Nanobody variants against a Paenibacillus DUF6794 protein

The target was a DUF6794 domain-containing protein from Paenibacillus.

Target sequence: MVNRKRFSSVEEAADHIIANDIDQSTRDHVLQLDRGELISLHFTLGMYVRNNYEVTITDDDPMFPTHPDDVSFKVLEEIHRKLKSDLYV

Starting nanobody, numbered sequentially along the chain: EVQLLESGGGEVQPGGSLRLSCAASGFTISDDHMSWYRQAPGKQREWVSVIFKDGSIRYAESVKGRFTISRDNAKNTLYLQMSSLRAEDTAVYYCAKWDIGDYRVNLYWGQGTLVTVKP

Here is the predicted structure of the unmutated complex.
């Protein structure tokens, strides 16, 4: 039974996943990737996000609507950004 | 307890071949996504290949056509057949298990096996 938790933003989803869902090995792996390498997570962490969460894109640009598959990638990008910022703050 | 034990690494000449093995215990390899990664000295660990639960396969562009991932479910063993090896393939190769569940993701690594392609 799928009862997907809903988040009103990519940032909220990323915070939740970092805090609750991924182990240290997964965090370390994501941290070492370059931004261009995040696509390698499409069928692993990306699929996990799509299966478990509904995420609303805040301030979505109507000229560039976000496909549902691309929403999970934005979550991956935000997870990556947050993990990197802990290293560079 | 999940364990992944890589073997088959060694020294090889350019253009040569090696077959890496990853013996798995504590789980059934066909129940999870299984991957190969590699890390050259001073570089980031990079994805090489994956075989998904359903048997579908993907490769990084840098190895496509030269490397073949496979599994033997009876032996609970993952393989990476490497051919046309180049100096840039020199790295420690890691077997990995992605445990994708409801509201949890775990990633398990083996200890690695060194592949050296001599110049």
């Amino acid at each position: 039974m799928v009862n997907r938790k809903r988040f009103s933003s990519v940032e909220e989803a990323a915070d939740h996943i970092i805090a609750n869902d991924i182990d240290q090995s997964t965090r370390d792996h994501v941290l070492q990737l370059d931004r261009g390498e995040l696509i390698s997570l499409h069928f692993t962490l990306g699929m996990y996000v799509r299966n478990n969460y509904e995420v609303t894109i805040t301030d979505d640009d109507p000229m560039f609507p976000t496909h549902p598959d691309d929403v999970s990638f934005k979550v991956l990008e935000e997870i990556h950004r947050k993990l990197k910022s802990d290293l560079y703050v | 307890e999940v364990q992944l034990l890589e073997s088959g690494g060694g020294e090889v000449q350019p253009g040569g071949s090696l077959r890496l093995s990853c013996a798995a215990s504590g789980f059934t390899i066909s129940d999870d996504h299984m991957s190969w990664y590699r890390q050259a000295p001073g570089k980031q660990r990079e994805w090489v290949s994956v075989i998904f639960k359903d048997g579908s396969i993907r490769y990084a562009e840098s190895v496509k056509g030269r490397f073949t991932i496979s599994r033997d479910n009876a032996k609970n063993t993952l393989y990476l057949q490497m051919s046309s090896l180049r100096a840039e393939d020199t790295a420690v190769y890691y077997c990995a298990k992605w445990d994708i569940g409801d509201y949890r993701v775990n990633l398990y690594w083996g200890q690695g096996t060194l592949v050296t392609v001599k110049p």

All structures and binding effects described here were computed, and none was checked by experiment.

The first mutant carried His33Pro in the nanobody's CDR1, where the histidine lay against target Met47. Predicted affinity was higher, and this became the working design. Proline made no lasting contact with the target, but binder Val105 now reached target Ile22, so the benefit may have been indirect.

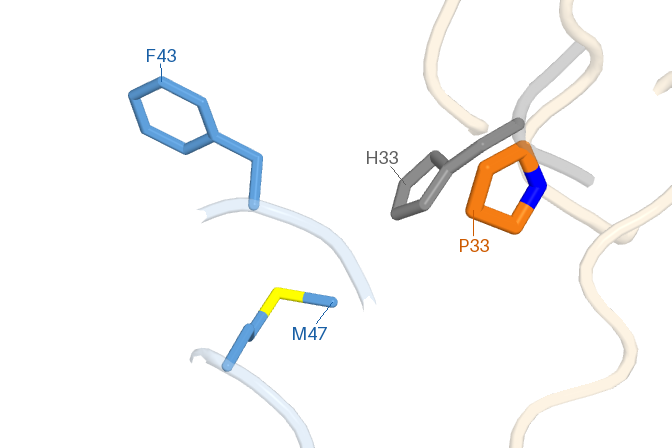
His33Pro near target Phe43 and Met47, with the old side chain gray, the new one orange and target residues blue. Here and below, any dashes link polar atoms that lie close in one sampled model; a bond that most other predictions lack is treated as absent in the text.

Arg58Leu in CDR2 was paired with Trp98Tyr in CDR3. The arginine had rested on target Phe43, and the tryptophan on target Thr26, His29, Leu41 and Thr44. The pair gave a large predicted loss. No reliable complex could be modeled; tyrosine may have been too small for the tryptophan's broad patch, but the two effects could not be separated.

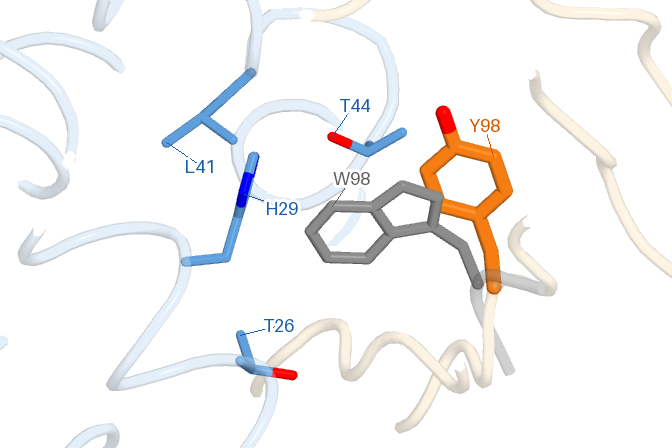
Trp98Tyr laid onto the working design's pose, with target Thr26, His29, Leu41 and Thr44.

Another mutant combined Arg58Leu, beside target Phe43, with Asn106Ile, at a CDR3 residue that touched target Asp23. It was expected to be a much weaker binder. Its placement on the target was uncertain. A nonpolar group next to the aspartate was a plausible cause, though Leu58 could have contributed.

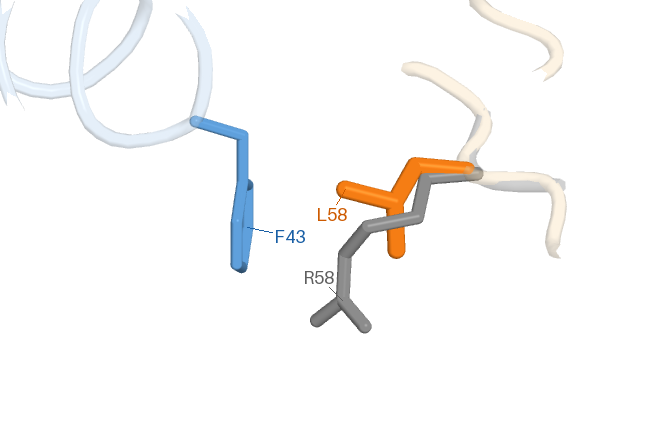
Arg58Leu superimposed on the working design's pose, beside target Phe43.

Asp102Glu lengthened a CDR3 side chain that only grazed target Asn52. Predicted affinity was essentially unchanged, and Asp102 stayed. Glutamate brushed target Val2 and Asn52, apparently leaving the same charge in a similarly peripheral spot.

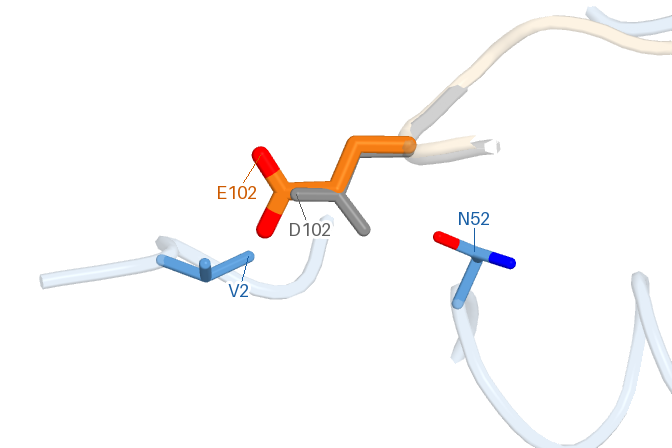
Asp102Glu with target Val2 and Asn52.

Gly101Ser and Asn106Leu were made together in CDR3, where the glycine lightly touched target Tyr48 and Asn52 and the asparagine met target Asp23. Predicted affinity fell sharply, and no dependable binding mode emerged. Serine might have restricted the loop, or leucine might have suited the acidic neighbor poorly.

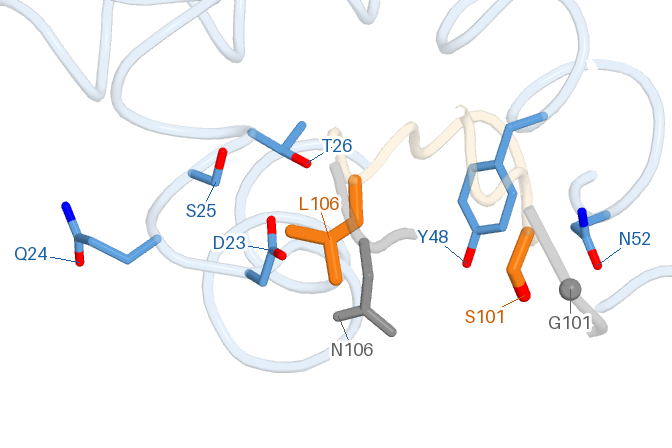
Gly101Ser and Asn106Leu laid onto the working design's pose, near target Asp23, Tyr48 and Asn52.

Arg104Pro altered a CDR3 residue whose backbone hydrogen-bonded to target Tyr48. The result was a large predicted loss, with no trustworthy structure to inspect. Proline lacks an amide hydrogen and limits backbone angles, so it may have distorted this stretch of the loop.

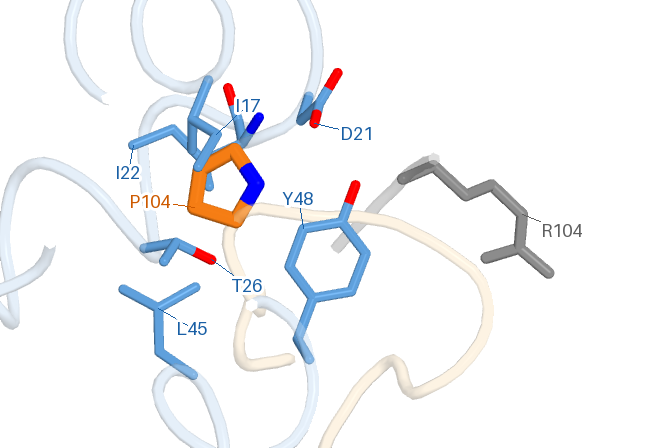
Arg104Pro overlaid on the working design's pose, near target Asp21, Ile22 and Tyr48.

Tyr103Glu replaced a CDR3 residue that leaned on target Asn52 and Tyr53 and made a backbone hydrogen bond to target Tyr48. The mutant was expected to bind about as well and was not kept. Glu103 retained only the backbone bond. Binder Arg104 traded its bond to target Tyr48 for one to the backbone of target Asn20, while binder Val105 shifted from target Ile22 to Leu45. The aromatic ring seemed dispensable.

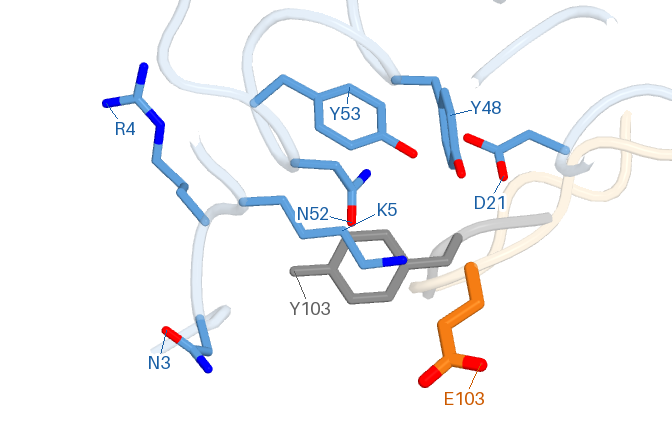
Tyr103Glu among target residues including Tyr48, Asn52 and Tyr53.

Asn106Tyr, made alone, put an aromatic ring in place of the amide against target Asp23. Predicted affinity was far lower. The complex could not be modeled with confidence, but the result suggested that this site favored asparagine's particular size and polarity.

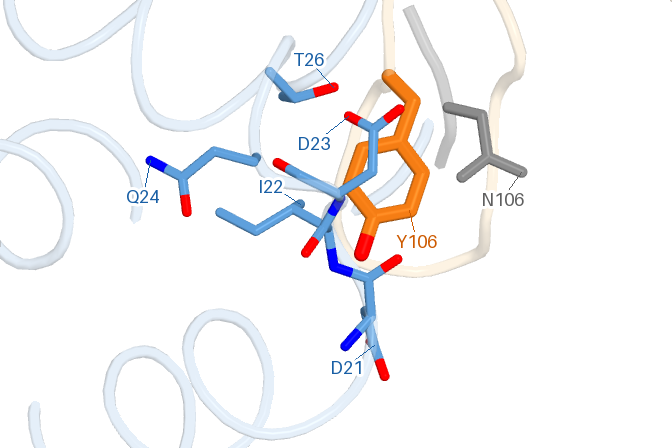
Asn106Tyr laid onto the working design's pose, around target Asp21, Ile22, Asp23, Gln24 and Thr26.

Asp102Gly removed the acidic side chain that skimmed target Asn52. This brought a predicted gain and entered the working design. Glycine only brushed target Tyr48 and Asn52; binder Val105 picked up target Leu45, and binder Tyr103 ceased packing against target Asn52 and Tyr53. Since glutamate had made no difference, losing the charge or freeing the backbone may have helped the loop settle.

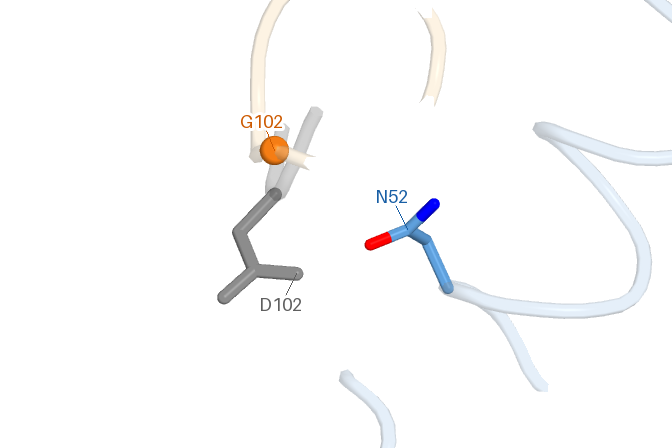
Asp102Gly beside target Asn52.

Arg58His changed the CDR2 side chain lying on target Phe43. There was no clear predicted gain or loss, so arginine remained. Histidine met the same ring, suggesting that the contact did not need arginine's length or charge.

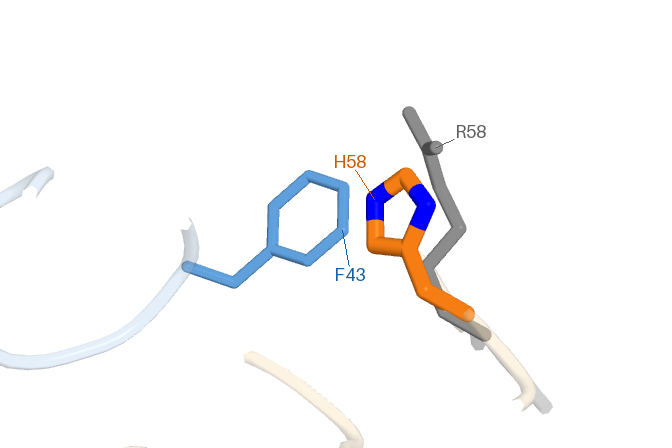
Arg58His beside target Phe43.

Ile100Asp introduced a charge where the CDR3 isoleucine nestled against target Thr44, Met47 and Tyr48. A much weaker binder was predicted, and modeling found no convincing complex. Stripping water from a carboxylate to set it on this largely nonpolar patch was probably costly.

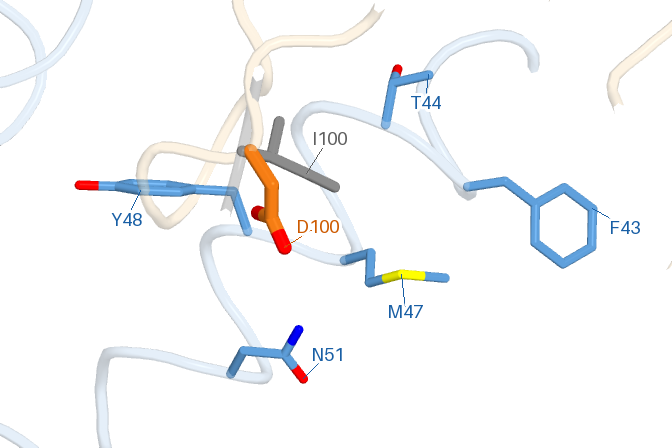
Ile100Asp superimposed on the working design's pose, near target Thr44, Met47 and Tyr48.

Ile100Tyr presented a larger, aromatic side chain to the same target residues. It too produced a large predicted loss, without a reliable bound arrangement. The patch appeared to require a compact shape as well as nonpolar character.

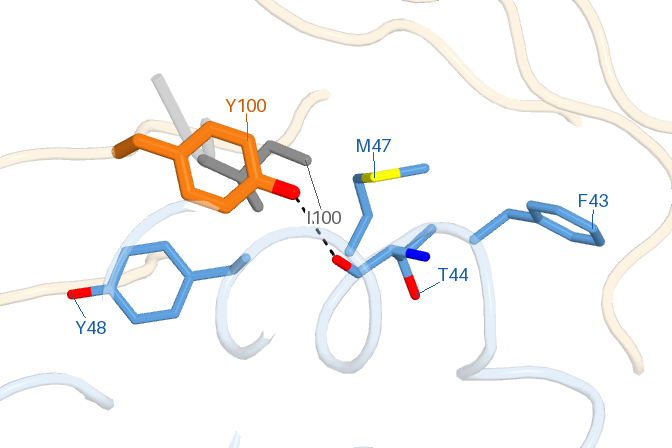
Ile100Tyr with target Phe43, Thr44, Met47 and Tyr48.

Arg58Gln and Arg104Asn replaced two arginines, the first against target Phe43 and the second by now only in glancing contact with target Asn20, Asp21 and Tyr48. Predicted affinity dropped steeply, and the new contacts could not be established. The tolerance of histidine at position 58 cast suspicion on Asn104, perhaps through loss of positive charge near target Asp21, but neither mutation was tested alone.

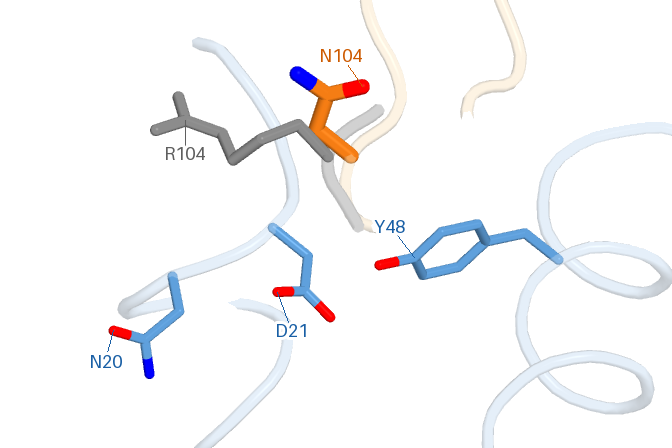
Arg104Asn with target Asn20, Asp21 and Tyr48.

Asn106Gly deleted the side chain that met target Asp23. This mutant was expected to be a far weaker binder and could not be placed securely on the target. With both removal and enlargement poorly tolerated, asparagine probably supplied a specific fit or supported the loop's shape.

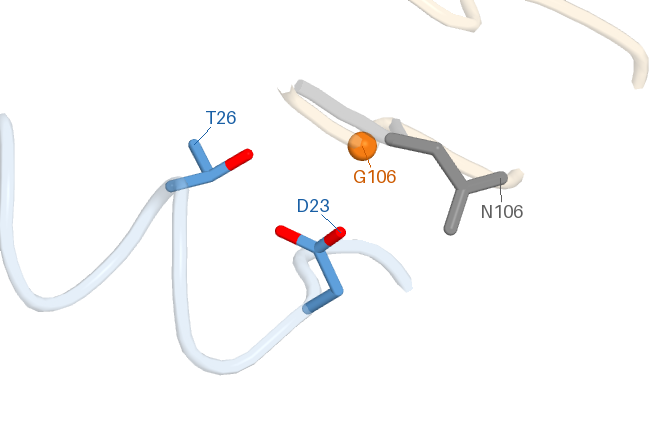
Asn106Gly near target Asp23 and Thr26.

Phe52Leu in CDR2 came with Tyr103Arg in CDR3. The phenylalanine had contacted target Phe43, while the tyrosine held its backbone bond to target Tyr48. The predicted gain was large, and both mutations joined the working design. Each new residue kept its predecessor's contact, and binder framework residue Trp47 settled against target Ser40. Leucine may have fitted the ring better, but the contacts did not explain the size of the gain or show which mutation was responsible.

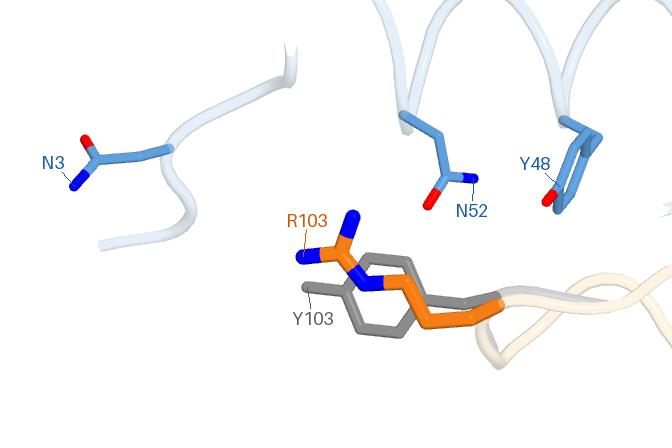
Tyr103Arg with target Asn3, Tyr48 and Asn52.

Arg103Trp and Arg104Lys changed neighboring residues, which hydrogen-bonded to target Tyr48 and the backbone of target Asp21, respectively. Predicted affinity stayed level, and neither was adopted. Trp103 preserved the backbone bond and added packing with target Asn3, Asn52 and Tyr53. Lys104 lay against target Asp21 and bonded to the backbone of target Asn20. Lysine seemed an adequate substitute and the extra packing of little value, although opposing effects could have canceled.

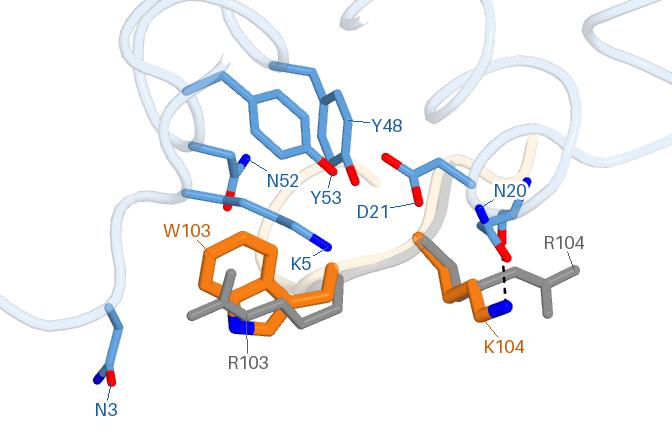
Arg103Trp and Arg104Lys near target Asn3, Asn20, Asp21, Tyr48, Asn52 and Tyr53.

Arg58Ser shortened the side chain resting on target Phe43. Binding was expected to be comparable, and the working design kept arginine. Serine still touched the ring, as did binder Val50 now, which may have compensated for the smaller residue.

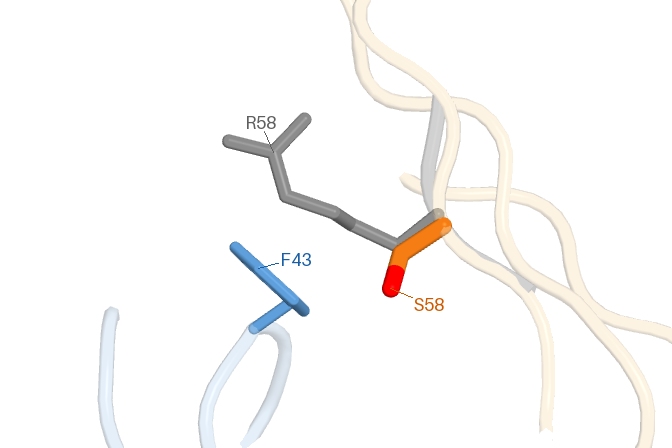
Arg58Ser next to target Phe43.

Ile100Asn swapped the hydrocarbon against target Thr44, Met47 and Tyr48 for a similarly sized amide. Predicted affinity was much lower. Asparagine hydrogen-bonded to the backbone of target Thr44 but lost the isoleucine's packing, and binder Val105 lost contact with target Thr26. The polar bond apparently could not replace the nonpolar fit.

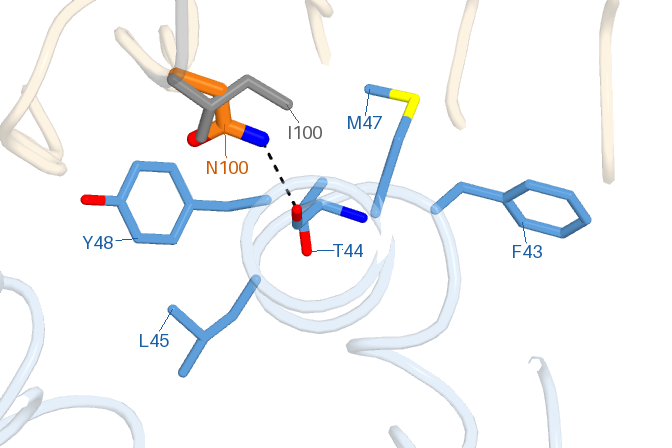
Ile100Asn with target Phe43, Thr44, Leu45, Met47 and Tyr48.

The best design overall carried His33Pro, Phe52Leu, Asp102Gly and Tyr103Arg. It was expected to be a much stronger binder than the starting nanobody, and its interface was modeled with confidence.

Final sequence: EVQLLESGGGEVQPGGSLRLSCAASGFTISDDPMSWYRQAPGKQREWVSVILKDGSIRYAESVKGRFTISRDNAKNTLYLQMSSLRAEDTAVYYCAKWDIGGRRVNLYWGQGTLVTVKP

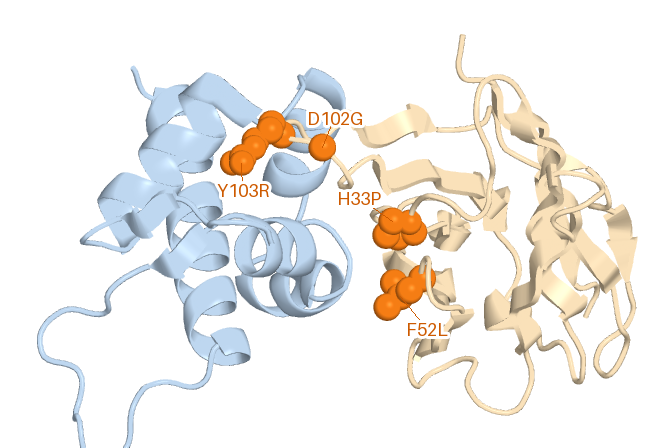
The final complex, with the target pale blue, the binder pale orange and side chains that differ from the start as orange spheres.

The predictions favored an interface carried mainly by CDR3. Binder Trp98 covered target Thr26, His29, Leu41 and Thr44, the compact, nonpolar Ile100 met target Thr44, Met47 and Tyr48, and the small amide of Asn106 sat against target Asp23. Binder Val105 and Leu107 combined packing with backbone hydrogen bonds in the target's Asp21 to Ser25 stretch, supported by framework residues Tyr37, Gln44, Trp47 and Trp109, though none of these was varied.

Elsewhere on the binder, the models preferred proline at 33, glycine at 102, and leucine at 52 together with arginine at 103. A long, positive side chain appeared safest at 104. Position 58 accepted histidine or serine, and 103 kept its backbone bond to target Tyr48 with very different side chains. The changes to avoid, by prediction, were polar or bulky residues at 100, proline at 104 and replacement of Asn106, with Trp98Tyr, Gly101Ser and Arg104Asn suspect only on the evidence of paired mutations.